# Interface mutations in a nanobody against a YgiT-type zinc finger protein

The target is a YgiT-type zinc finger protein from Chloroflexota, or possibly one domain of it. Its site combines a hydrophobic patch with charged side chains from helices, strands and loops.

Target sequence: MSMCEYCDTNESQVLKRVTVTRQRHGQWYIFEDVPALVCPHCGHRYFDAEVLEAMESRMRDMPADARAVTAYAISLSEKTA

Starting nanobody (VHH) sequence: QVQLVESGGGLVQAGGSLRLSCAASGFTDTIAFAYWYRQAPGKEREWVAAIHWRLGPTEYADSVKGRFTISRDNAKNTVYLQMNSLKPEDTAVYYCYVIARDTYWGQGTQVTVSA

Co-folded model of the target and the binder:
């Protein structure tokens, strides 16, 4: 049982699969089904170093089954017409 | 070299049980997570269960909760799937999947559940 570093609860962390977005060298990546341990009290996500390394590897050497997605950059400082 | 070898599949009657094993041999990497996935003919592969290797938390797909149990044996570098109360809908090829600095898939083991 790990204590949450963020809120000091001693409740057991819960395994969840989460979506993570990363930006690298001007390119955005969406990682689906990333395993994390999540504090059930405060929701803080803990990622194993090995998981982070696997994600980095995929950005360096993109798998053949990666799918392109479209995103919009939207400025909040833009005045409406 | 890490190798993942699944075993324990076979033919079983509905209501029966099977235990799948996935042995990680030649392992020098730290395993972070181990998983079972399955794929029925004509369907997309679906996640079944996951376990955090070091700490032990587990999670299951809703379709198998209460019937399947994932576990691991750290001394043998082996992950297991205990499948109880099997249904014909559980018929699929079951795949072991591991995250350990890289990602690894096994070749799969067939599970067939007859009515």
């Amino acid at each position: 049982m790990s204590m949450c570093e963020y809120c000091d609860t001693n409740e057991s962390q819960v395994l969840k699969r989460v979506t993570v977005t990363r930006q690298r060298h001007g390119q955005w990546y969406i990682f689906e089904d990333v395993p994390a341990l999540v504090c059930p009290h405060c929701g803080h996500r803990y990622f194993d170093a090995e998981v982070l390394e696997a994600m980095e590897s995929r950005m360096r050497d993109m798998p053949a089954d990666a799918r392109a997605v479209t995103a919009y950059a939207i400025s909040l400082s833009e005045k409406t017409a | 070299q890490v190798q993942l070898v699944e075993s324990g599949g076979g033919l079983v009657q509905a209501g029966g049980s099977l235990r799948l094993s996935c042995a990680a041999s030649g392992f020098t990497d730290t395993i972070a997570f181990a998983y079972w996935y399955r794929q029925a003919p004509g369907k997309e592969r679906e996640w079944v269960a996951a376990i955090h290797w070091r700490l032990g938390p587990t999670e299951y797909a809703d379709s198998v909760k209460g019937r399947f149990t994932i576990s691991r044996d750290n001394a043998k570098n082996t992950v297991y799937l205990q499948m109880n109360s099997l249904k014909p809908e559980d018929t699929a090829v079951y795949y072991c999947y591991v995250i350990a600095r890289d990602t690894y898939w096994g070749q799969g083991t067939q599970v067939t559940v007859s009515a």

Target Leu15, Pro35, Leu37 and Val51 supply the nonpolar surface, while target Asp48, Glu50, Glu53, Arg17 and Arg58 supply the charges. Numbering runs sequentially along each chain rather than by an antibody scheme, and residues not marked as the target's belong to the binder. All structures and binding effects are computed, and none is measured experimentally.

## Candidate 1

Phenylalanine in place of His52 alters a CDR2 residue that rests against target Leu37 and hydrogen-bonds to target Asp48. Predicted binding is greatly diminished. No reliable pose emerges, possibly because the phenyl ring cannot supply that hydrogen bond.

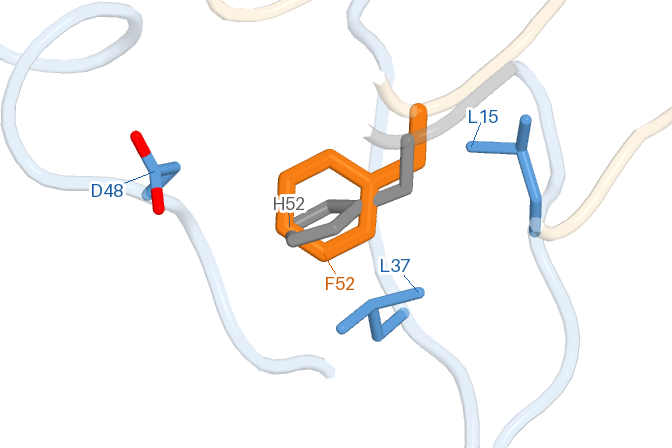
Phenylalanine (orange) in place of His52 (gray), with target Leu15, Leu37 and Asp48 (blue). Each close-up shows one of several predicted models, with close polar atoms joined by dashes; the discussion ignores those that don't recur across predictions.

## Candidate 2

Serine in place of His52 shrinks the same partner of target Leu37 and Asp48. The mutation is predicted to be detrimental. Serine only grazes target Leu15 and Leu37 and seems too short to reach the aspartate. New contacts from Phe33 to target Asp48 and Leu55 to target Leu37 do not compensate.

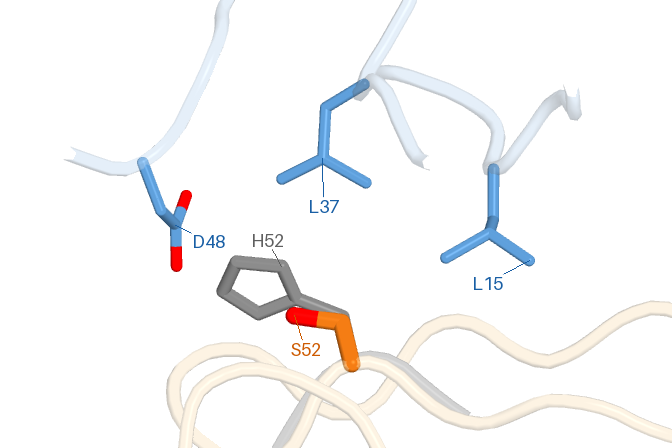
Serine in place of His52, with target Leu15, Leu37 and Asp48.

## Candidate 3

Valine in place of Phe33 removes a CDR1 ring lying against target Leu15, Pro35 and Val51. The prediction classes it as strongly affinity-reducing. The complex cannot be modelled confidently; valine is probably too small to span this patch.

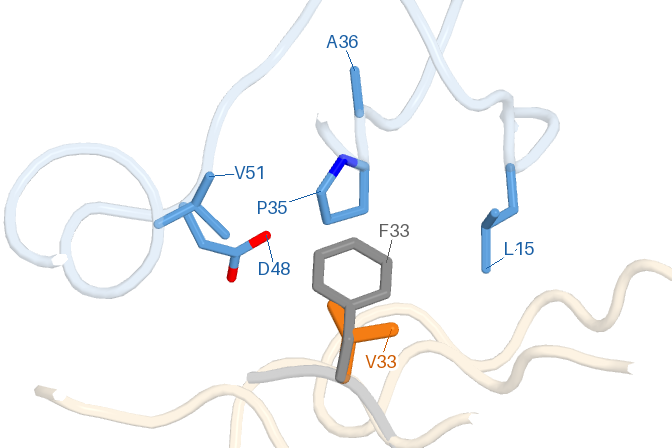
Valine in place of Phe33, overlaid on the earlier pose, with target Leu15, Pro35, Ala36, Asp48 and Val51.

## Candidate 4

Tyrosine in place of Phe33 and serine in place of His52 change the ring on the hydrophobic patch and the partner of target Asp48. Computed binding is worse than the working design's. The pose is uncertain, and the serine, unfavorable alone, could account for the loss.

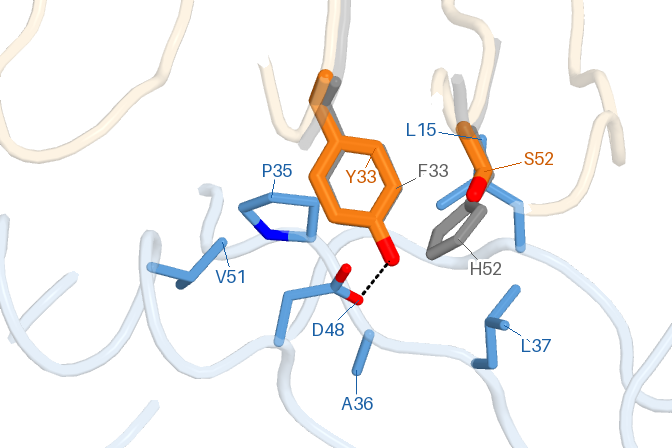
Tyrosine in place of Phe33 and serine in place of His52, with target Leu15, Pro35, Ala36, Leu37, Asp48 and Val51.

## Candidate 5

Leucine in place of Arg101 changes a CDR3 residue that touches target Glu50 and forms a salt bridge with target Glu53. It produces no net change in predicted binding and is not kept. Leucine barely reaches either glutamate, but added contacts from Phe33 to target Asp48 and Ile99 to target Glu50 may offset this.

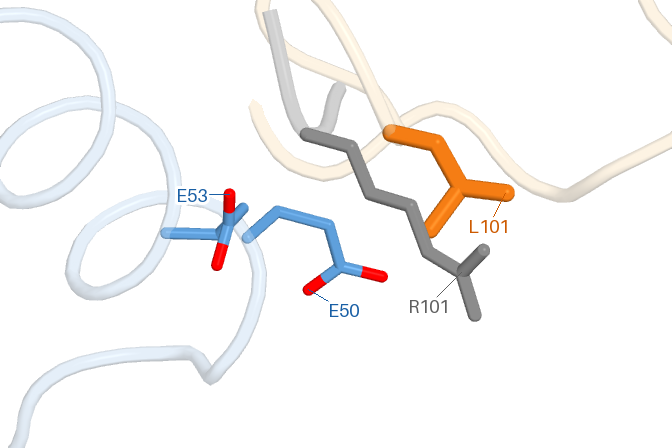
Leucine in place of Arg101, with target Glu50 and Glu53.

## Candidate 6

Glutamine in place of Tyr35 accompanies tryptophan in place of Ile99. Both original residues contact target Pro35, and Ile99 also meets target Val51. The nanobody is expected to bind far more loosely. No dependable pose results; tryptophan may crowd the patch, although neither mutation is isolated.

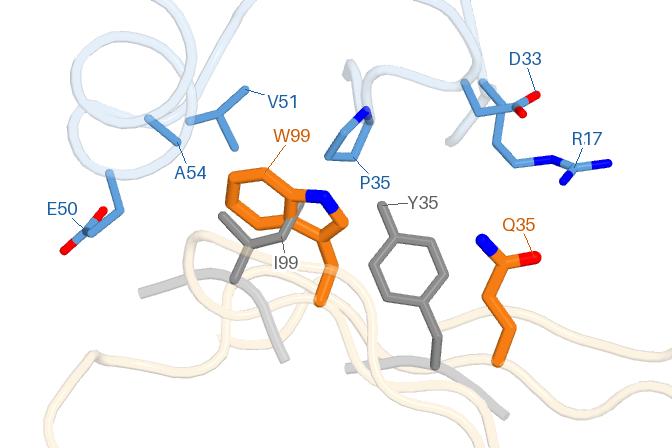
Tryptophan in place of Ile99 and glutamine in place of Tyr35, with target Arg17, Asp33, Pro35, Glu50, Val51 and Ala54.

## Candidate 7

Leucine in place of His52 changes the partner of target Asp48, while asparagine in place of Ala100 changes a residue skimming target Glu50. Modelled binding is sharply diminished, and the pose is unresolved. Losing the histidine's hydrogen bond is a plausible cause, though asparagine may contribute.

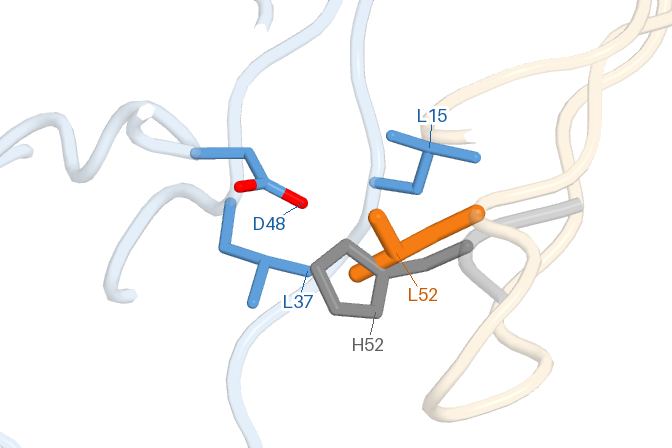
Leucine in place of His52, with target Leu15, Leu37 and Asp48.

## Candidate 8

Serine in place of Ala32 adds a hydroxyl where CDR1 meets target Asp48 and Glu50. The mutation is predicted to be beneficial and enters the working design. Serine keeps both contacts and hydrogen-bonds to target Asp48, which likely explains the gain despite the loss of Arg101's salt bridge to target Glu53.

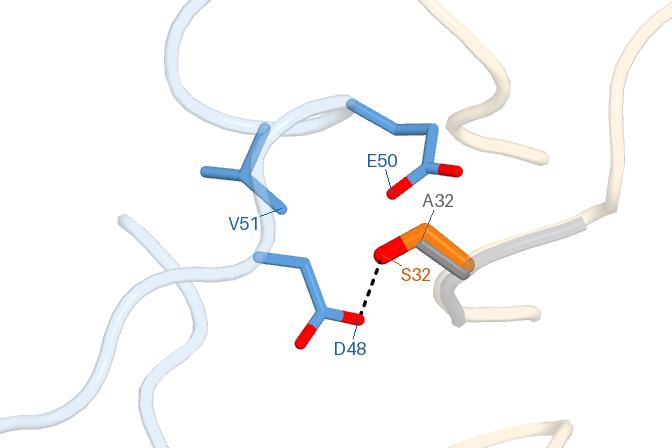
Serine in place of Ala32, with target Asp48, Glu50 and Val51.

## Candidate 9

Glycine in place of Glu59 comes with phenylalanine in place of Thr103. Glu59 lies against target Leu15, and Thr103 hydrogen-bonds to target Arg58. The pair is computed to be affinity-reducing. Phenylalanine contacts target Ala54 and Arg58 without that bond, glycine scarcely meets target Leu15, and Arg101 leaves target Glu50. Any of these losses could matter.

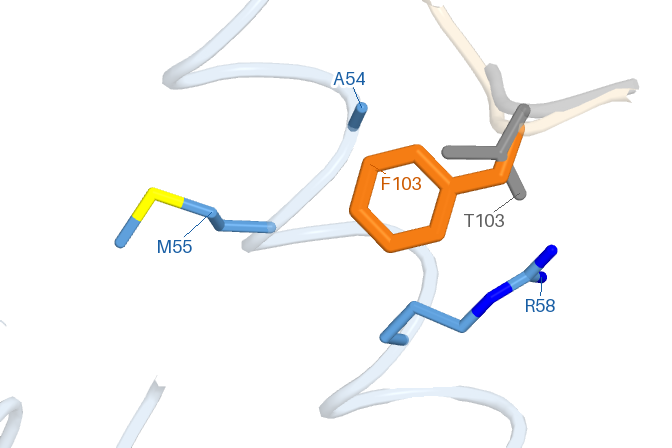
Phenylalanine in place of Thr103, with target Ala54, Met55 and Arg58.

## Candidate 10

Isoleucine in place of Thr58, which brushes target Leu15, joins phenylalanine in place of Thr103, the partner of target Arg58. Against the working design, predicted binding is worse. Isoleucine makes no stable contact, and phenylalanine again trades a hydrogen bond for packing against target Ala54 and Arg58. That shared trade is suspect, though never tested alone.

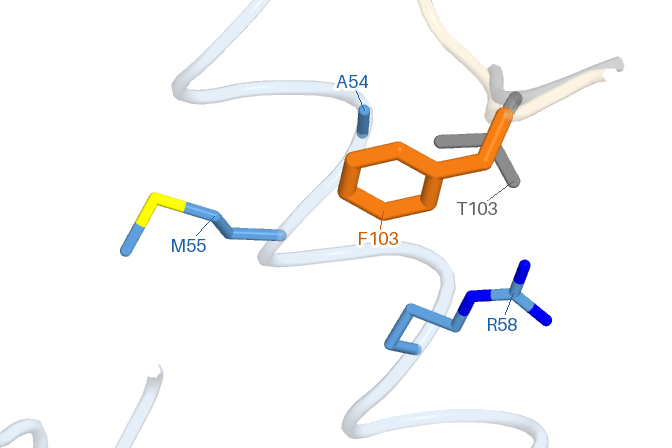
Phenylalanine in place of Thr103, with target Ala54, Met55 and Arg58.

## Candidate 11

Serine in place of Arg101 shortens a side chain touching target Glu50 and Glu53. It produces essentially no change in modelled binding, so arginine stays. Serine still contacts target Glu53, and the positive charge appears dispensable.

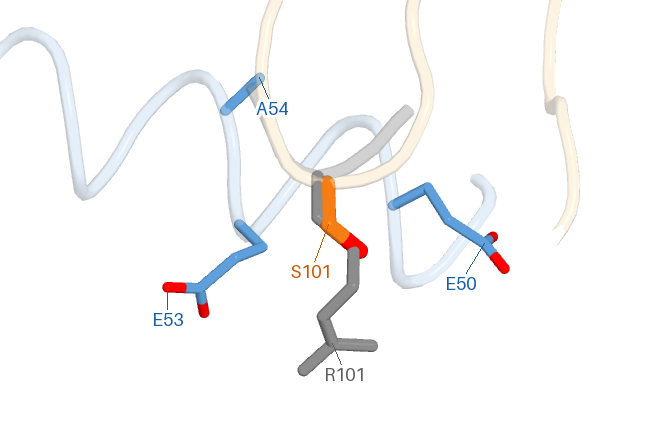
Serine in place of Arg101, with target Glu50, Glu53 and Ala54.

## Candidate 12

Serine in place of Thr30 accompanies tyrosine in place of Phe33. Thr30 grazes target Glu50, while Phe33 covers target Leu15, Pro35, Ala36 and Val51. The nanobody is predicted to bind more tightly, and both mutations are kept. Serine remains peripheral, tyrosine retains the ring's contacts except target Ala36, and Arg54 gains a salt bridge to target Glu50. That bridge may help, but neither mutation can be credited alone.

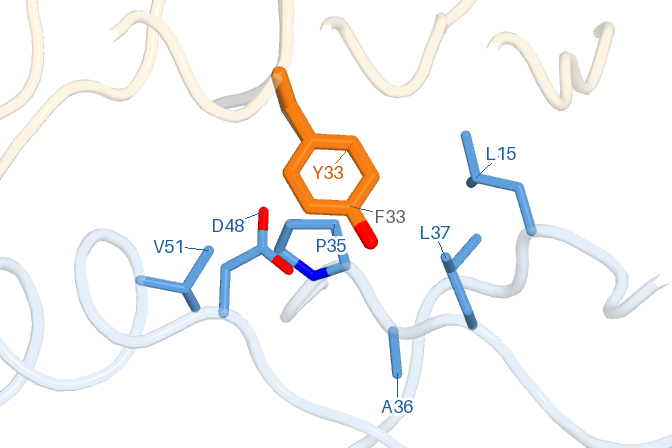
Tyrosine in place of Phe33, with target Leu15, Pro35, Ala36, Leu37, Asp48 and Val51.

## Candidate 13

Lysine in place of Ser30 and tryptophan in place of Glu59 enlarge residues that respectively skim target Glu50 and rest on target Leu15. Predicted binding is greatly diminished. Crowding is conceivable, but without a reliable pose the contacts offer no explanation.

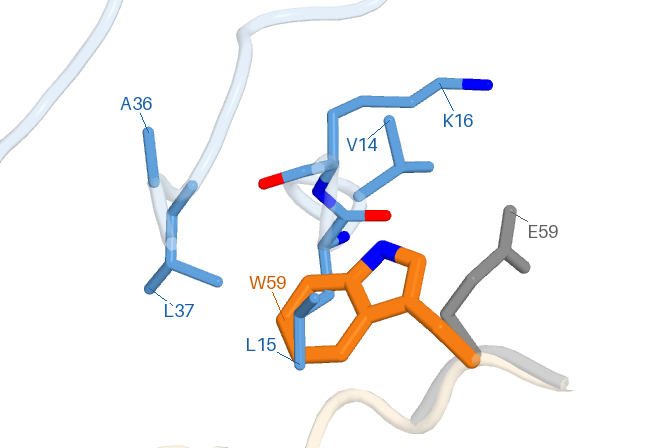
Tryptophan in place of Glu59, overlaid on the earlier pose, with target Val14, Leu15, Lys16, Ala36 and Leu37.

## Candidate 14

Glycine in place of Ser30 and glutamine in place of Tyr97 alter faint contacts with target Glu50 and Arg58, respectively. The pair is predicted to be neutral and is not retained. Glycine still grazes the glutamate and glutamine has no steady partner, suggesting that both original side chains contribute little.

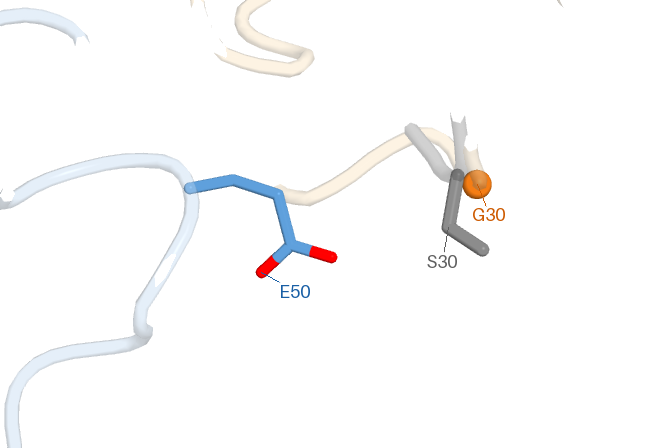
Glycine in place of Ser30, with target Glu50.

## Candidate 15

Asparagine in place of Ser32 changes a hydrogen-bond donor to target Asp48, and tyrosine in place of Pro57 changes a contact with target Leu37. The prediction is strongly affinity-reducing. No trustworthy pose is found, and either larger side chain might fit poorly.

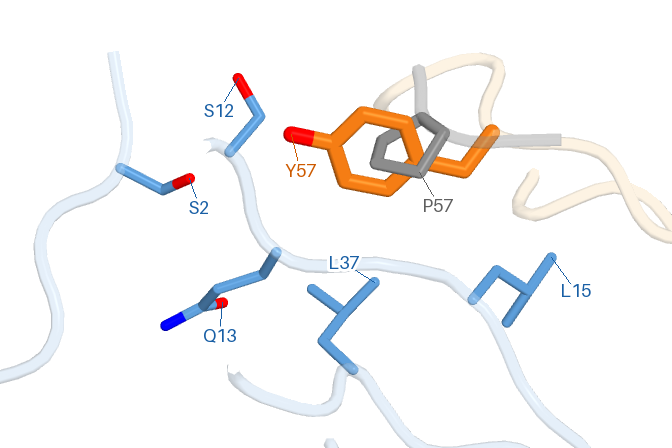
Tyrosine in place of Pro57, with target Ser2, Ser12, Gln13, Leu15 and Leu37.

## Candidate 16

Glutamine in place of Tyr35 and leucine in place of Pro57 alter contacts with target Pro35 and Leu37, respectively. Computed binding is better than the working design's, and both are carried forward. Glutamine lightly touches target Arg17 and Pro35, leucine brushes target Gln13, Leu15 and Leu37, and Arg54 loses its bridge to target Glu50. These contacts do not explain the gain.

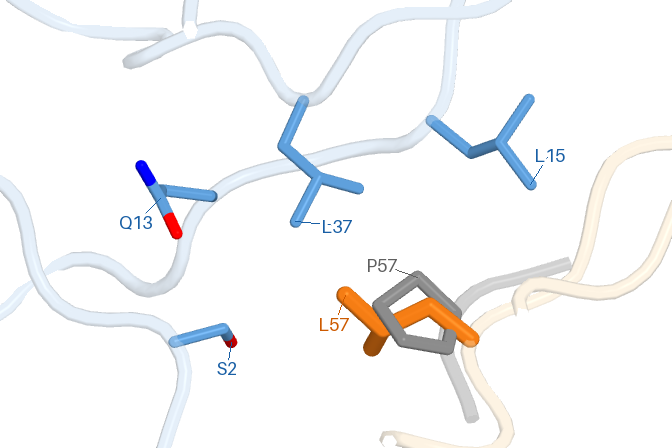
Leucine in place of Pro57, with target Ser2, Gln13, Leu15 and Leu37.

## Final design and target preferences

Candidate 16 is the overall best, carrying Ser30, Ser32, Tyr33, Gln35 and Leu57. Its predicted binding is far better than the starting nanobody's, and its interface is modelled with moderate confidence.

Final sequence: QVQLVESGGGLVQAGGSLRLSCAASGFTDSISYAQWYRQAPGKEREWVAAIHWRLGLTEYADSVKGRFTISRDNAKNTVYLQMNSLKPEDTAVYYCYVIARDTYWGQGTQVTVSA

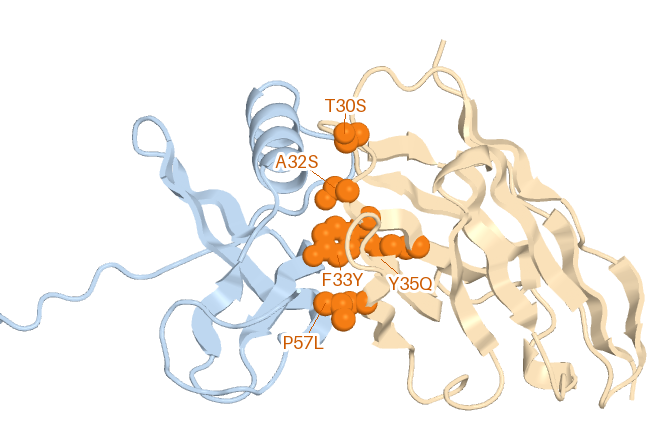
The final complex, with the target pale blue, the binder pale orange and side chains that differ from the start as orange spheres.

The predictions favor polar partners around target Asp48: a small hydroxyl at binder position 32 and histidine at 52, joined in the final model by a salt bridge from Arg54. Over target Leu15, Pro35 and Val51, they favor an aromatic ring at 33, with Ile99 alongside. Ala50 and Glu59 also meet target Leu15, Trp47 meets target Arg17, and Thr103 hydrogen-bonds to target Arg58. Position 101 tolerates leucine or serine, although its arginine pairs with target Glu53 in the final model.

The predictions disfavor replacing His52 or shrinking position 33 to valine. Bulky aromatics at 57, 59, 99 and 103 also look best avoided, though that evidence comes only from paired mutations.